# Fitting a nanobody to the helices of HhA

The surface of HhA that this nanobody covers is mostly helical, with hydrophobic side chains set among charged and polar ones, and it runs out into the tail of this small bacterial protein.

The target, HhA: MIHLFSAGIKMAKTKQEWLYQLRRCSSVNTLEKIIHKNRDSLLNSERESFNSAADHRLAELITGKLYDRIPKEIWKYVR

The starting nanobody: QVQLQESGGGLVQAGDSLRLSCAASGRTSSIYAMGWFRQAPGKEREFVAASLLSTYYADSVKGRFTISRNNAKNTVYLQMNSLKPEDTAVYYCVADTFLGWFRRRSGPDSLYWGQGTQVTVSS

The two are predicted to dock like this:
Amino acid sequence: MIHLFSAGIKMAKTKQEWLYQLRRCSSVNTLEKIIHKNRDSLLNSERESFNSAADHRLAELITGKLYDRIPKEIWKYVR
Amino acid sequence: QVQLQESGGGLVQAGDSLRLSCAASGRTSSIYAMGWFRQAPGKEREFVAASLLSTYYADSVKGRFTISRNNAKNTVYLQMNSLKPEDTAVYYCVADTFLGWFRRRSGPDSLYWGQGTQVTVSS
């Protein structure tokens, strides 16, 4: 895609793109604030991707580990 | 402390539907996630569904089960359609906290479990 022609068009982010941004967050409190700030600016097509990425990042912050797949991965460790 | 009370289990025939409910009481303001696990006789407990910001399902129930949540009532529901004999199990409600940042609360002790409700699906 030619970047110049898409500069004025808001493109939907994927889960991986949201997760990349959310990985800059280092605390649960900061993540919660970011969730609140982004709610109103999300495209409808972005809501599932953002929600999944936020759940993924929360699991990473709680466990102290990075994962390729969450939450299925996290639920494997529930006793 | 959070207490969980399941309801809606019973005996049904293959192909039938059931709706489970789970109400949370106590310190419910910190609950981030609610969900369901199940345990069949002689088997290990397995994940069924969870409602965080998104919803998550075990592969064996995808398309047949739907989790929903009423945050105002701190209640989670599991709509179980097209039930199979393999779904026979005790179904447990679970809850987890958003702020398990009390160092030990995000580990095994952060989950709260109900007592379980029996679902039996006859062929």
């Amino acid at each position: 895609m030619i970047h110049l022609f898409s500069a004025g068009i808001k493109m939907a982010k994927t889960k991986q793109e949201w997760l990349y941004q959310l990985r800059r967050c280092s605390s649960v409190n900061t993540l919660e604030k970011i969730i609140h700030k982004n709610r109103d600016s999300l495209l409808n097509s972005e809501r599932e991707s953002f929600n999944s990425a936020a759940d993924h990042r929360l699991a990473e912050l709680i466990t102290g580990k990075l994962y390729d797949r969450i939450p299925k991965e996290i639920w494997k460790y529930v006793r | 402390q959070v207490q969980l009370q399941e309801s809606g289990g019973g005996l049904v025939q293959a192909g039938d539907s059931l709706r489970l409910s789970c109400a949370a009481s106590g310190r419910t303001s910190s609950i981030y996630a609610m969900g369901w696990f199940r345990q069949a006789p002689g088997k290990e407990r397995e994940f069924v569904a969870a409602s965080l910001l998104s919803t998550y399902y075990a592969d064996s129930v995808k398309g047949r089960f739907t989790i929903s949540r009423n945050n105002a009532k701190n209640t989670v529901y599991l709509q179980m359609n097209s039930l199979k004999p393999e779904d026979t199990a005790v179904y447990y409600c679970v809850a987890d906290t958003f702020l398990g940042w009390f160092r030990r609360r995000s580990g095994p002790d952060s989950l709260y479990w109900g007592q379980g409700t029996q679902v039996t699906v006859s062929s």

Residues are numbered sequentially along each chain, without an antibody numbering scheme. The structures here are computed, and every effect on binding comes from a calculated score rather than an experiment.

At the start, the binder's Tyr32 in CDR1 and a stretch of CDR2 gather around the target's Asp55. The binder's Phe47 and Leu52 lean on the target's Trp75, while Phe98 in CDR3 covers the target's Val28 and Glu32. Each trial mutates the best design so far and is compared with it.

## Trial 1: Thr97Ser

What happens when Thr97 in the binder's CDR3 becomes serine? The variant scores far below the starting design, which stays in place.

Thr97 has no lasting contact with HhA, yet with serine the complex cannot be modelled reliably. The contacts don't explain this. Serine keeps the hydroxyl but lacks threonine's methyl branch, which may help shape the loop.

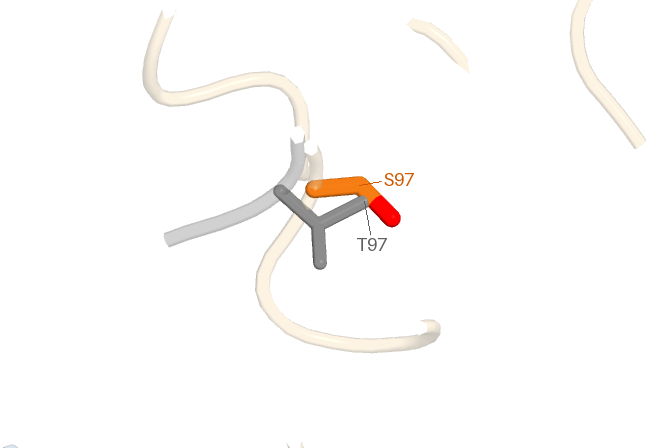
Thr97Ser laid onto the earlier pose, with the old side chain gray, the new one orange, and no target residue (blue in these close-ups) near enough to draw. Throughout, dashed lines are the polar contacts of just the one model drawn; the text follows the consensus of the predictions, so the two can differ.

## Trial 2: Asp96Gly

How does the design fare with glycine for Asp96, next door in CDR3? The modelled interaction gets stronger, and Gly96 is carried forward.

Neither residue keeps in touch with the target, so the effect is presumably indirect. Glycine removes a negative charge and allows backbone angles that other residues resist, which may let CDR3 settle differently against HhA.

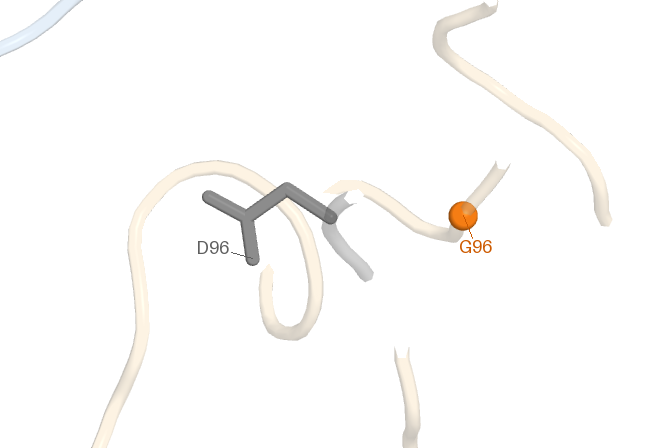
Asp96Gly, with no target residue close enough to be drawn.

## Trial 3: Leu52His

Can histidine take the place of Leu52 in the binder's CDR2? This variant scores far below the best design so far and is dropped.

Leu52 sits against the target's Asp55 and Trp75, whereas histidine yields no dependable binding pose. A flat, polar ring probably suits this spot less well than a compact aliphatic side chain.

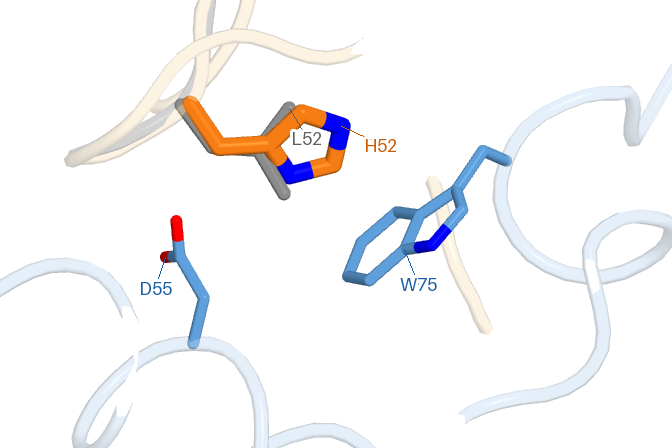
Leu52His beside the target's Asp55 and Trp75.

## Trial 4: Phe102Pro

What does proline do in place of CDR3's Phe102? The modelled interaction gets much weaker, so phenylalanine stays.

In the best design so far, Phe102 nestles among the target's Leu58, Ala59, Ile62, Ile74 and Trp75, a hydrophobic pocket well suited to an aromatic ring. Proline makes no steady contact, and the nanobody shifts position. The binder's Tyr56 leaves the target's Trp75, and its Leu99 leaves Ile62. Both the missing ring and proline's constrained backbone could contribute.

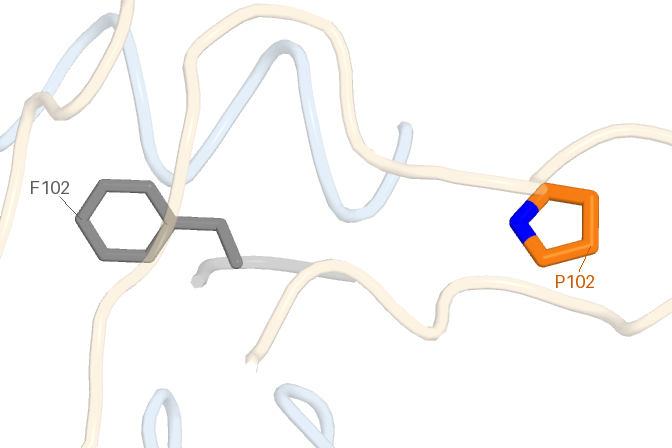
Phe102Pro, with the old binder laid onto the new pose and no target residue close enough to be drawn.

## Trial 5: Phe102Leu

And what about leucine at the same position? It scores below phenylalanine and is not kept.

Leucine still reaches the target's Ala59, Ile62, Ile74 and Trp75, but misses Leu58. Elsewhere, the binder's Trp101 gains a hydrogen bond to the backbone of the target's Trp75, while Phe98 loses Glu32. The pocket appears to accept a smaller hydrophobic side chain but to prefer one that fills it.

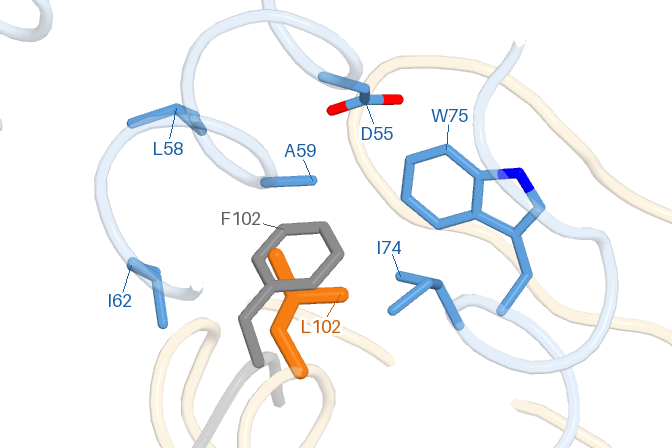
Phe102Leu among the target's Asp55, Leu58, Ala59, Ile62, Ile74 and Trp75.

## Trial 6: Arg103Asp

What follows from reversing the charge of Arg103 in CDR3? The score falls far below that of the best design so far, and the mutation is discarded.

Arginine only grazes the target's Ile62, yet the aspartate variant has no trustworthy docked arrangement. So light a contact hardly explains the loss. The loop may need a long or positively charged side chain here.

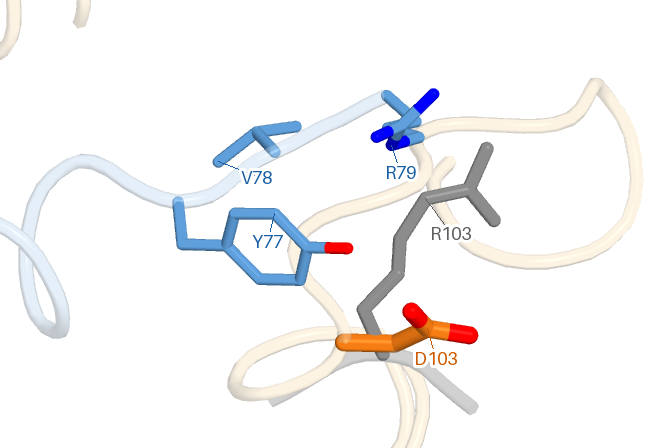
Arg103Asp laid onto the earlier pose, near the target's Tyr77, Val78 and Arg79.

## Trial 7: Trp101Ile

How does isoleucine compare with the binder's Trp101, also in CDR3? The modelled interaction becomes far weaker, and tryptophan remains.

Trp101 only brushes the target's Ile74, Trp75 and Tyr77, but with isoleucine the binder's placement becomes uncertain. Hydrophobicity alone is apparently not enough. The broad indole ring may brace the loop next to Phe102, though the contacts do not establish this.

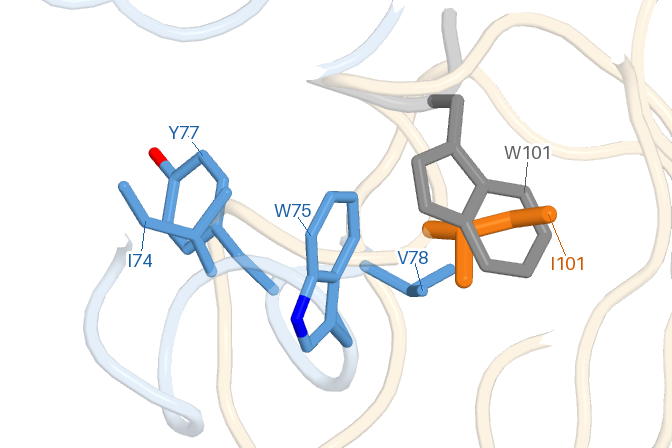
Trp101Ile laid onto the earlier pose, beside the target's Ile74, Trp75, Tyr77 and Val78.

## Trial 8: Tyr56Ile, Phe102Met and Arg104Pro

What comes of combining Tyr56Ile in CDR2 with Phe102Met and Arg104Pro in CDR3? Together they score far below the best design so far, and none is kept.

No reliable pose emerges. Isoleucine cannot make Tyr56's hydrogen bond to the target's Asp55, and it lacks the ring that rested on Trp75. Methionine puts a flexible chain in place of Phe102's pocket-filling ring. Arg104 has no regular target contact, but proline restricts the backbone. Any of these changes could be responsible.

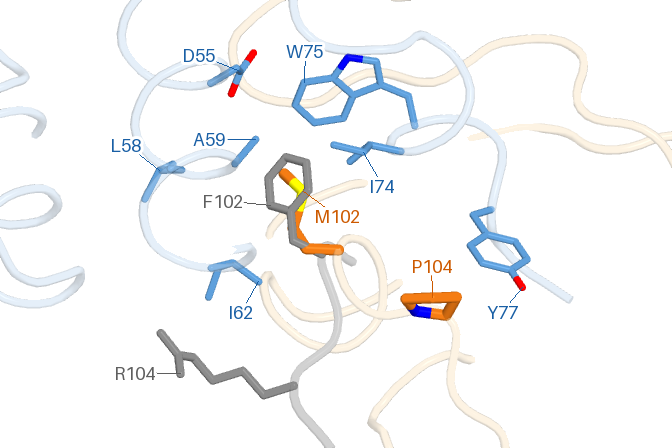
Phe102Met and Arg104Pro, with the target's Asp55, Leu58, Ala59, Ile62, Ile74, Trp75 and Tyr77.

## Trial 9: Leu53Tyr, Leu99Gly and Arg103Lys

What comes of combining Leu53Tyr in CDR2 with Leu99Gly and Arg103Lys in CDR3? The variant scores above the best design so far, and all three mutations go forward.

Leu53 touched the target's Ile35, Asn51 and Asp55. Tyrosine keeps these and extends to Arg39, Ala54 and Leu58, with a backbone hydrogen bond to Asn51 joining the one to Asp55. Its hydroxyl-tipped ring seems suited to this partly polar patch. Gly99 gives up most of leucine's contact with the target's Ile62, while Lys103 settles against that residue and retains a positive charge. The trial cannot apportion credit among the three.

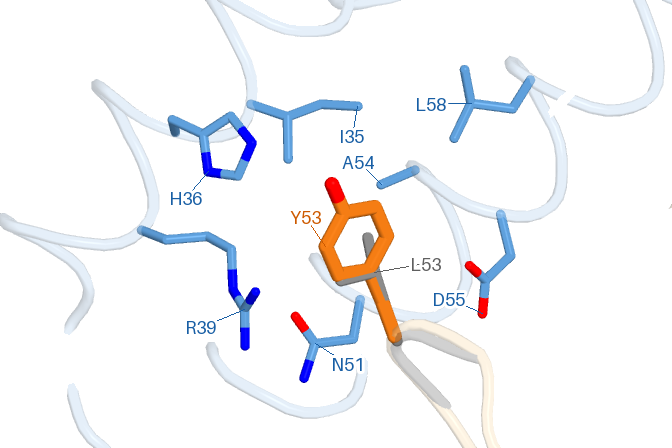
Leu53Tyr with the target's Ile35, His36, Arg39, Asn51, Ala54, Asp55 and Leu58.

## Trial 10: Leu111Pro

What does proline do in place of Leu111, late in CDR3? The modelled interaction gets much stronger, making this the best design so far.

Leu111 touched the target's Val78 at the start but by now has no steady partner. Proline rests against both Val78 and Arg79 in the target's tail. The binder's Phe37 and Ala50 also meet Trp75, and its Val94 meets Val78, although Lys103 leaves Ile62. Proline's fixed bend may hold CDR3 so that the target sits closer to the nanobody's body.

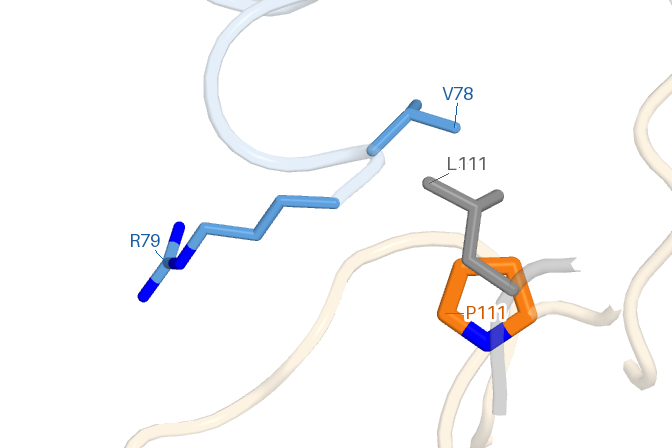
Leu111Pro beside the target's Val78 and Arg79.

## Trial 11: Arg104Asn

Does it matter whether CDR3 position 104 holds arginine or asparagine? The two score about level, so Arg104 stays.

Arginine now lies against the target's Ile62, and asparagine does the same. That contact seems to require neither the length nor the charge of arginine.

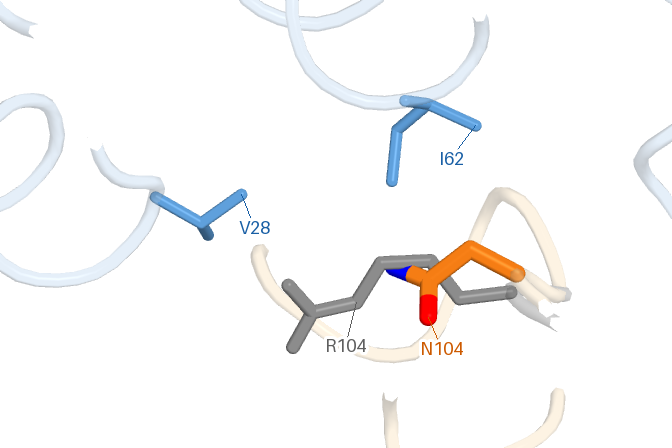
Arg104Asn near the target's Val28 and Ile62.

## Trial 12: Leu52Phe, Asp59Glu and Phe98Trp

How do Leu52Phe and Asp59Glu in CDR2 fare alongside Phe98Trp in CDR3? This set of larger side chains scores far below the best design so far and is set aside.

Phe52 keeps the target's Trp75 but loses Asp55. Glu59 does not maintain aspartate's salt bridge to the target's Lys72. Trp98 keeps Val28, Glu32 and Leu58, but trades the target's Leu31 and Ile35 for Ile62. The binder's Phe37, Ala50 and Trp101 all lose Trp75. Added bulk may be prying the surfaces apart, but this trial singles out no one mutation.

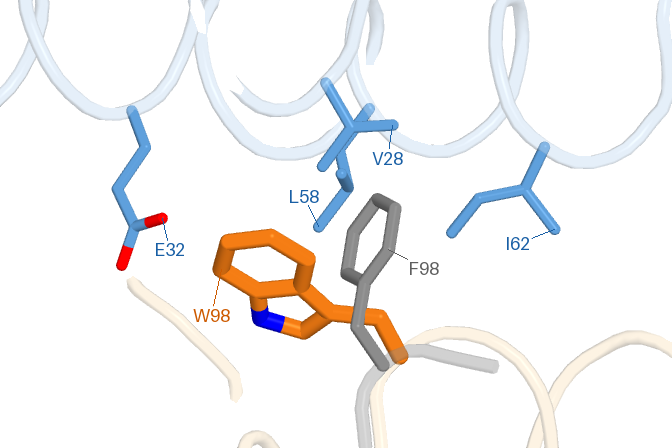
Phe98Trp with the target's Val28, Glu32, Leu58 and Ile62, the old binder laid onto the new pose.

## Trial 13: Tyr53Thr

What changes when the binder's Tyr53 becomes threonine? The modelled interaction weakens sharply, and tyrosine is retained.

Threonine still touches the target's Asn51 and adds a side-chain hydrogen bond to Asp55. However, it loses Ile35, Arg39, Ala54 and the backbone bond to Asn51. In CDR3, Lys103 loses its backbone hydrogen bond with the target's Tyr77, and Arg104 leaves Ile62. Both leucine and tyrosine reach Ile35, which suggests that coverage here is worth more than an extra hydrogen bond.

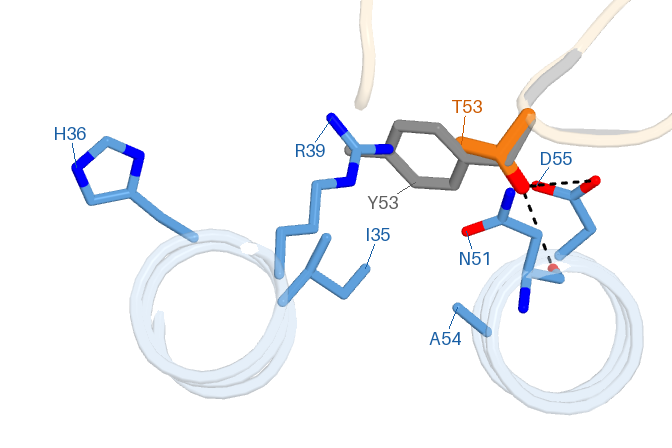
Tyr53Thr with the target's Ile35, His36, Arg39, Asn51, Ala54 and Asp55.

## Trial 14: Tyr56Trp

How does tryptophan compare with Tyr56 in CDR2? The modelled interaction is essentially unchanged, and Tyr56 stays.

Tryptophan preserves the hydrogen bond to the target's Asp55 and the contact with Trp75, and it also reaches Ile70. The binder's Ser54 picks up the target's Ser52, while Ala50 loses Trp75. Either aromatic hydrogen-bond donor seems able to serve here.

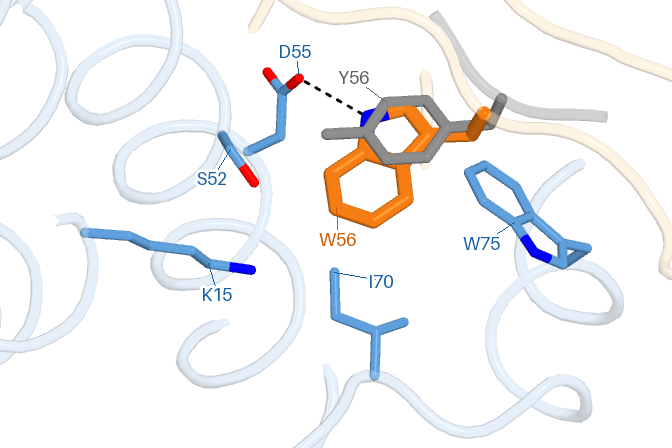
Tyr56Trp among the target's Lys15, Ser52, Asp55, Ile70 and Trp75.

## Trial 15: Leu52Phe

What does Leu52Phe do on its own? It scores far below the best design so far, so leucine remains.

Phenylalanine touches the target's Asp55 and Trp75, just as leucine does, but the binder's Phe37 loses Trp75 and its Val94 loses Val78. Together with the histidine result, this suggests a tight space that does not suit a ring. This mutation could by itself account for the drop in trial 12.

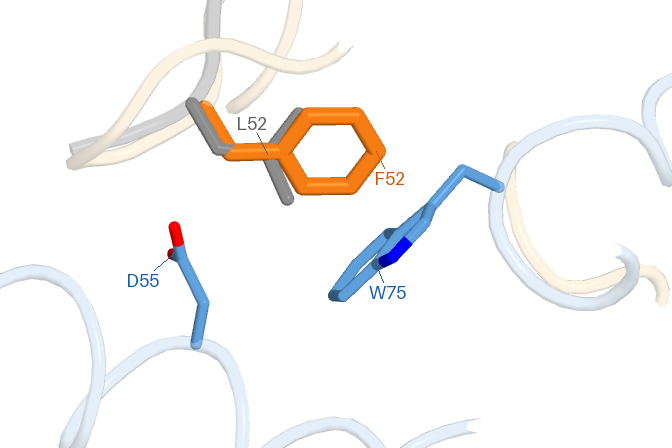
Leu52Phe beside the target's Asp55 and Trp75.

## Trial 16: Asp59Leu

What is the effect of swapping the binder's Asp59 for leucine? The score hardly moves, and the design keeps aspartate.

The salt bridge to the target's Lys72 disappears, and leucine finds no lasting partner. The charge pair apparently adds little, perhaps because water competes for both charges.

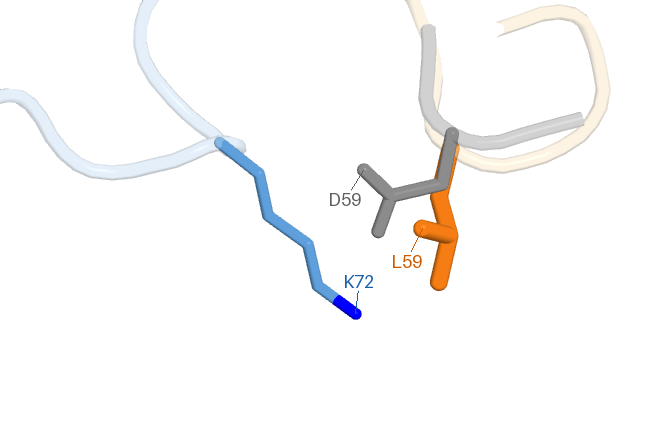
Asp59Leu near the target's Lys72.

## Trial 17: Pro111Val

Can valine stand in for the binder's Pro111? The modelled interaction gets far weaker, and proline is kept.

Valine still touches the target's Val78 and Arg79, but the binder's Phe37 and Ala50 lose Trp75, and Val94 loses Val78. Those are the very contacts that arrived with proline. Tyr53 regains the target's Leu58, while the binder's Lys62 moves near the like-charged Lys72. With leucine and valine both well behind, proline's advantage probably lies in backbone shape.

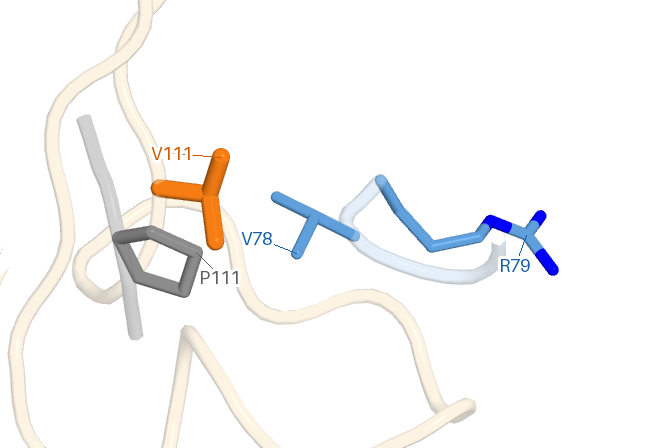
Pro111Val beside the target's Val78 and Arg79.

## The best design overall

The design from trial 10 comes out on top, carrying Leu53Tyr, Asp96Gly, Leu99Gly, Arg103Lys and Leu111Pro. It scores far above the start, and its interface is predicted with confidence.

Its sequence: QVQLQESGGGLVQAGDSLRLSCAASGRTSSIYAMGWFRQAPGKEREFVAASLYSTYYADSVKGRFTISRNNAKNTVYLQMNSLKPEDTAVYYCVAGTFGGWFKRRSGPDSPYWGQGTQVTVSS

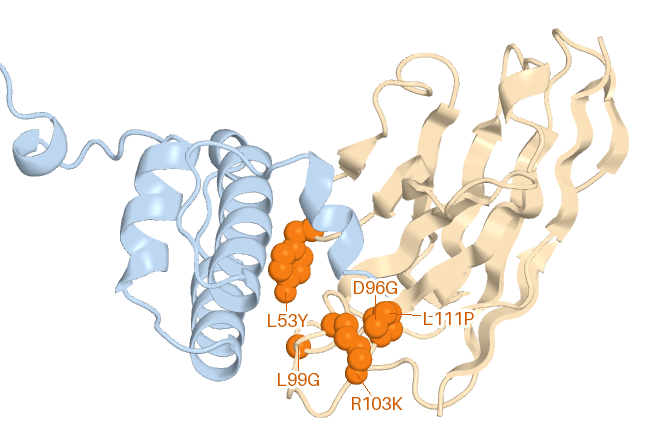
The whole final complex, with the target pale blue, the binder pale orange and the side chains that differ from the start as orange spheres.

## What HhA wants from a binder

The predictions favor aromatic cover for the target's hydrophobic patches. The binder's Phe102 fills the pocket around Leu58, Ile62 and Trp75, with Trp101 beside it, while Phe98 spans the patch from Val28 to Ile35. Around the target's Asp55, they favor a compact leucine at binder position 52, a large side chain such as tyrosine at 53, and an aromatic hydrogen-bond donor at 56.

Loop shape appears to matter too. The models prefer Gly96, Thr97 and Pro111, the last bringing the target's Trp75 and Val78 against the nanobody's body. Position 103 does well with a long, positive side chain, whereas the charges at 59 and 104 look dispensable.

The changes to avoid, by these predictions, are rings at binder position 52, smaller side chains at 53, 101 or 102, serine at 97, aspartate at 103, and trading Pro111 for an ordinary aliphatic residue.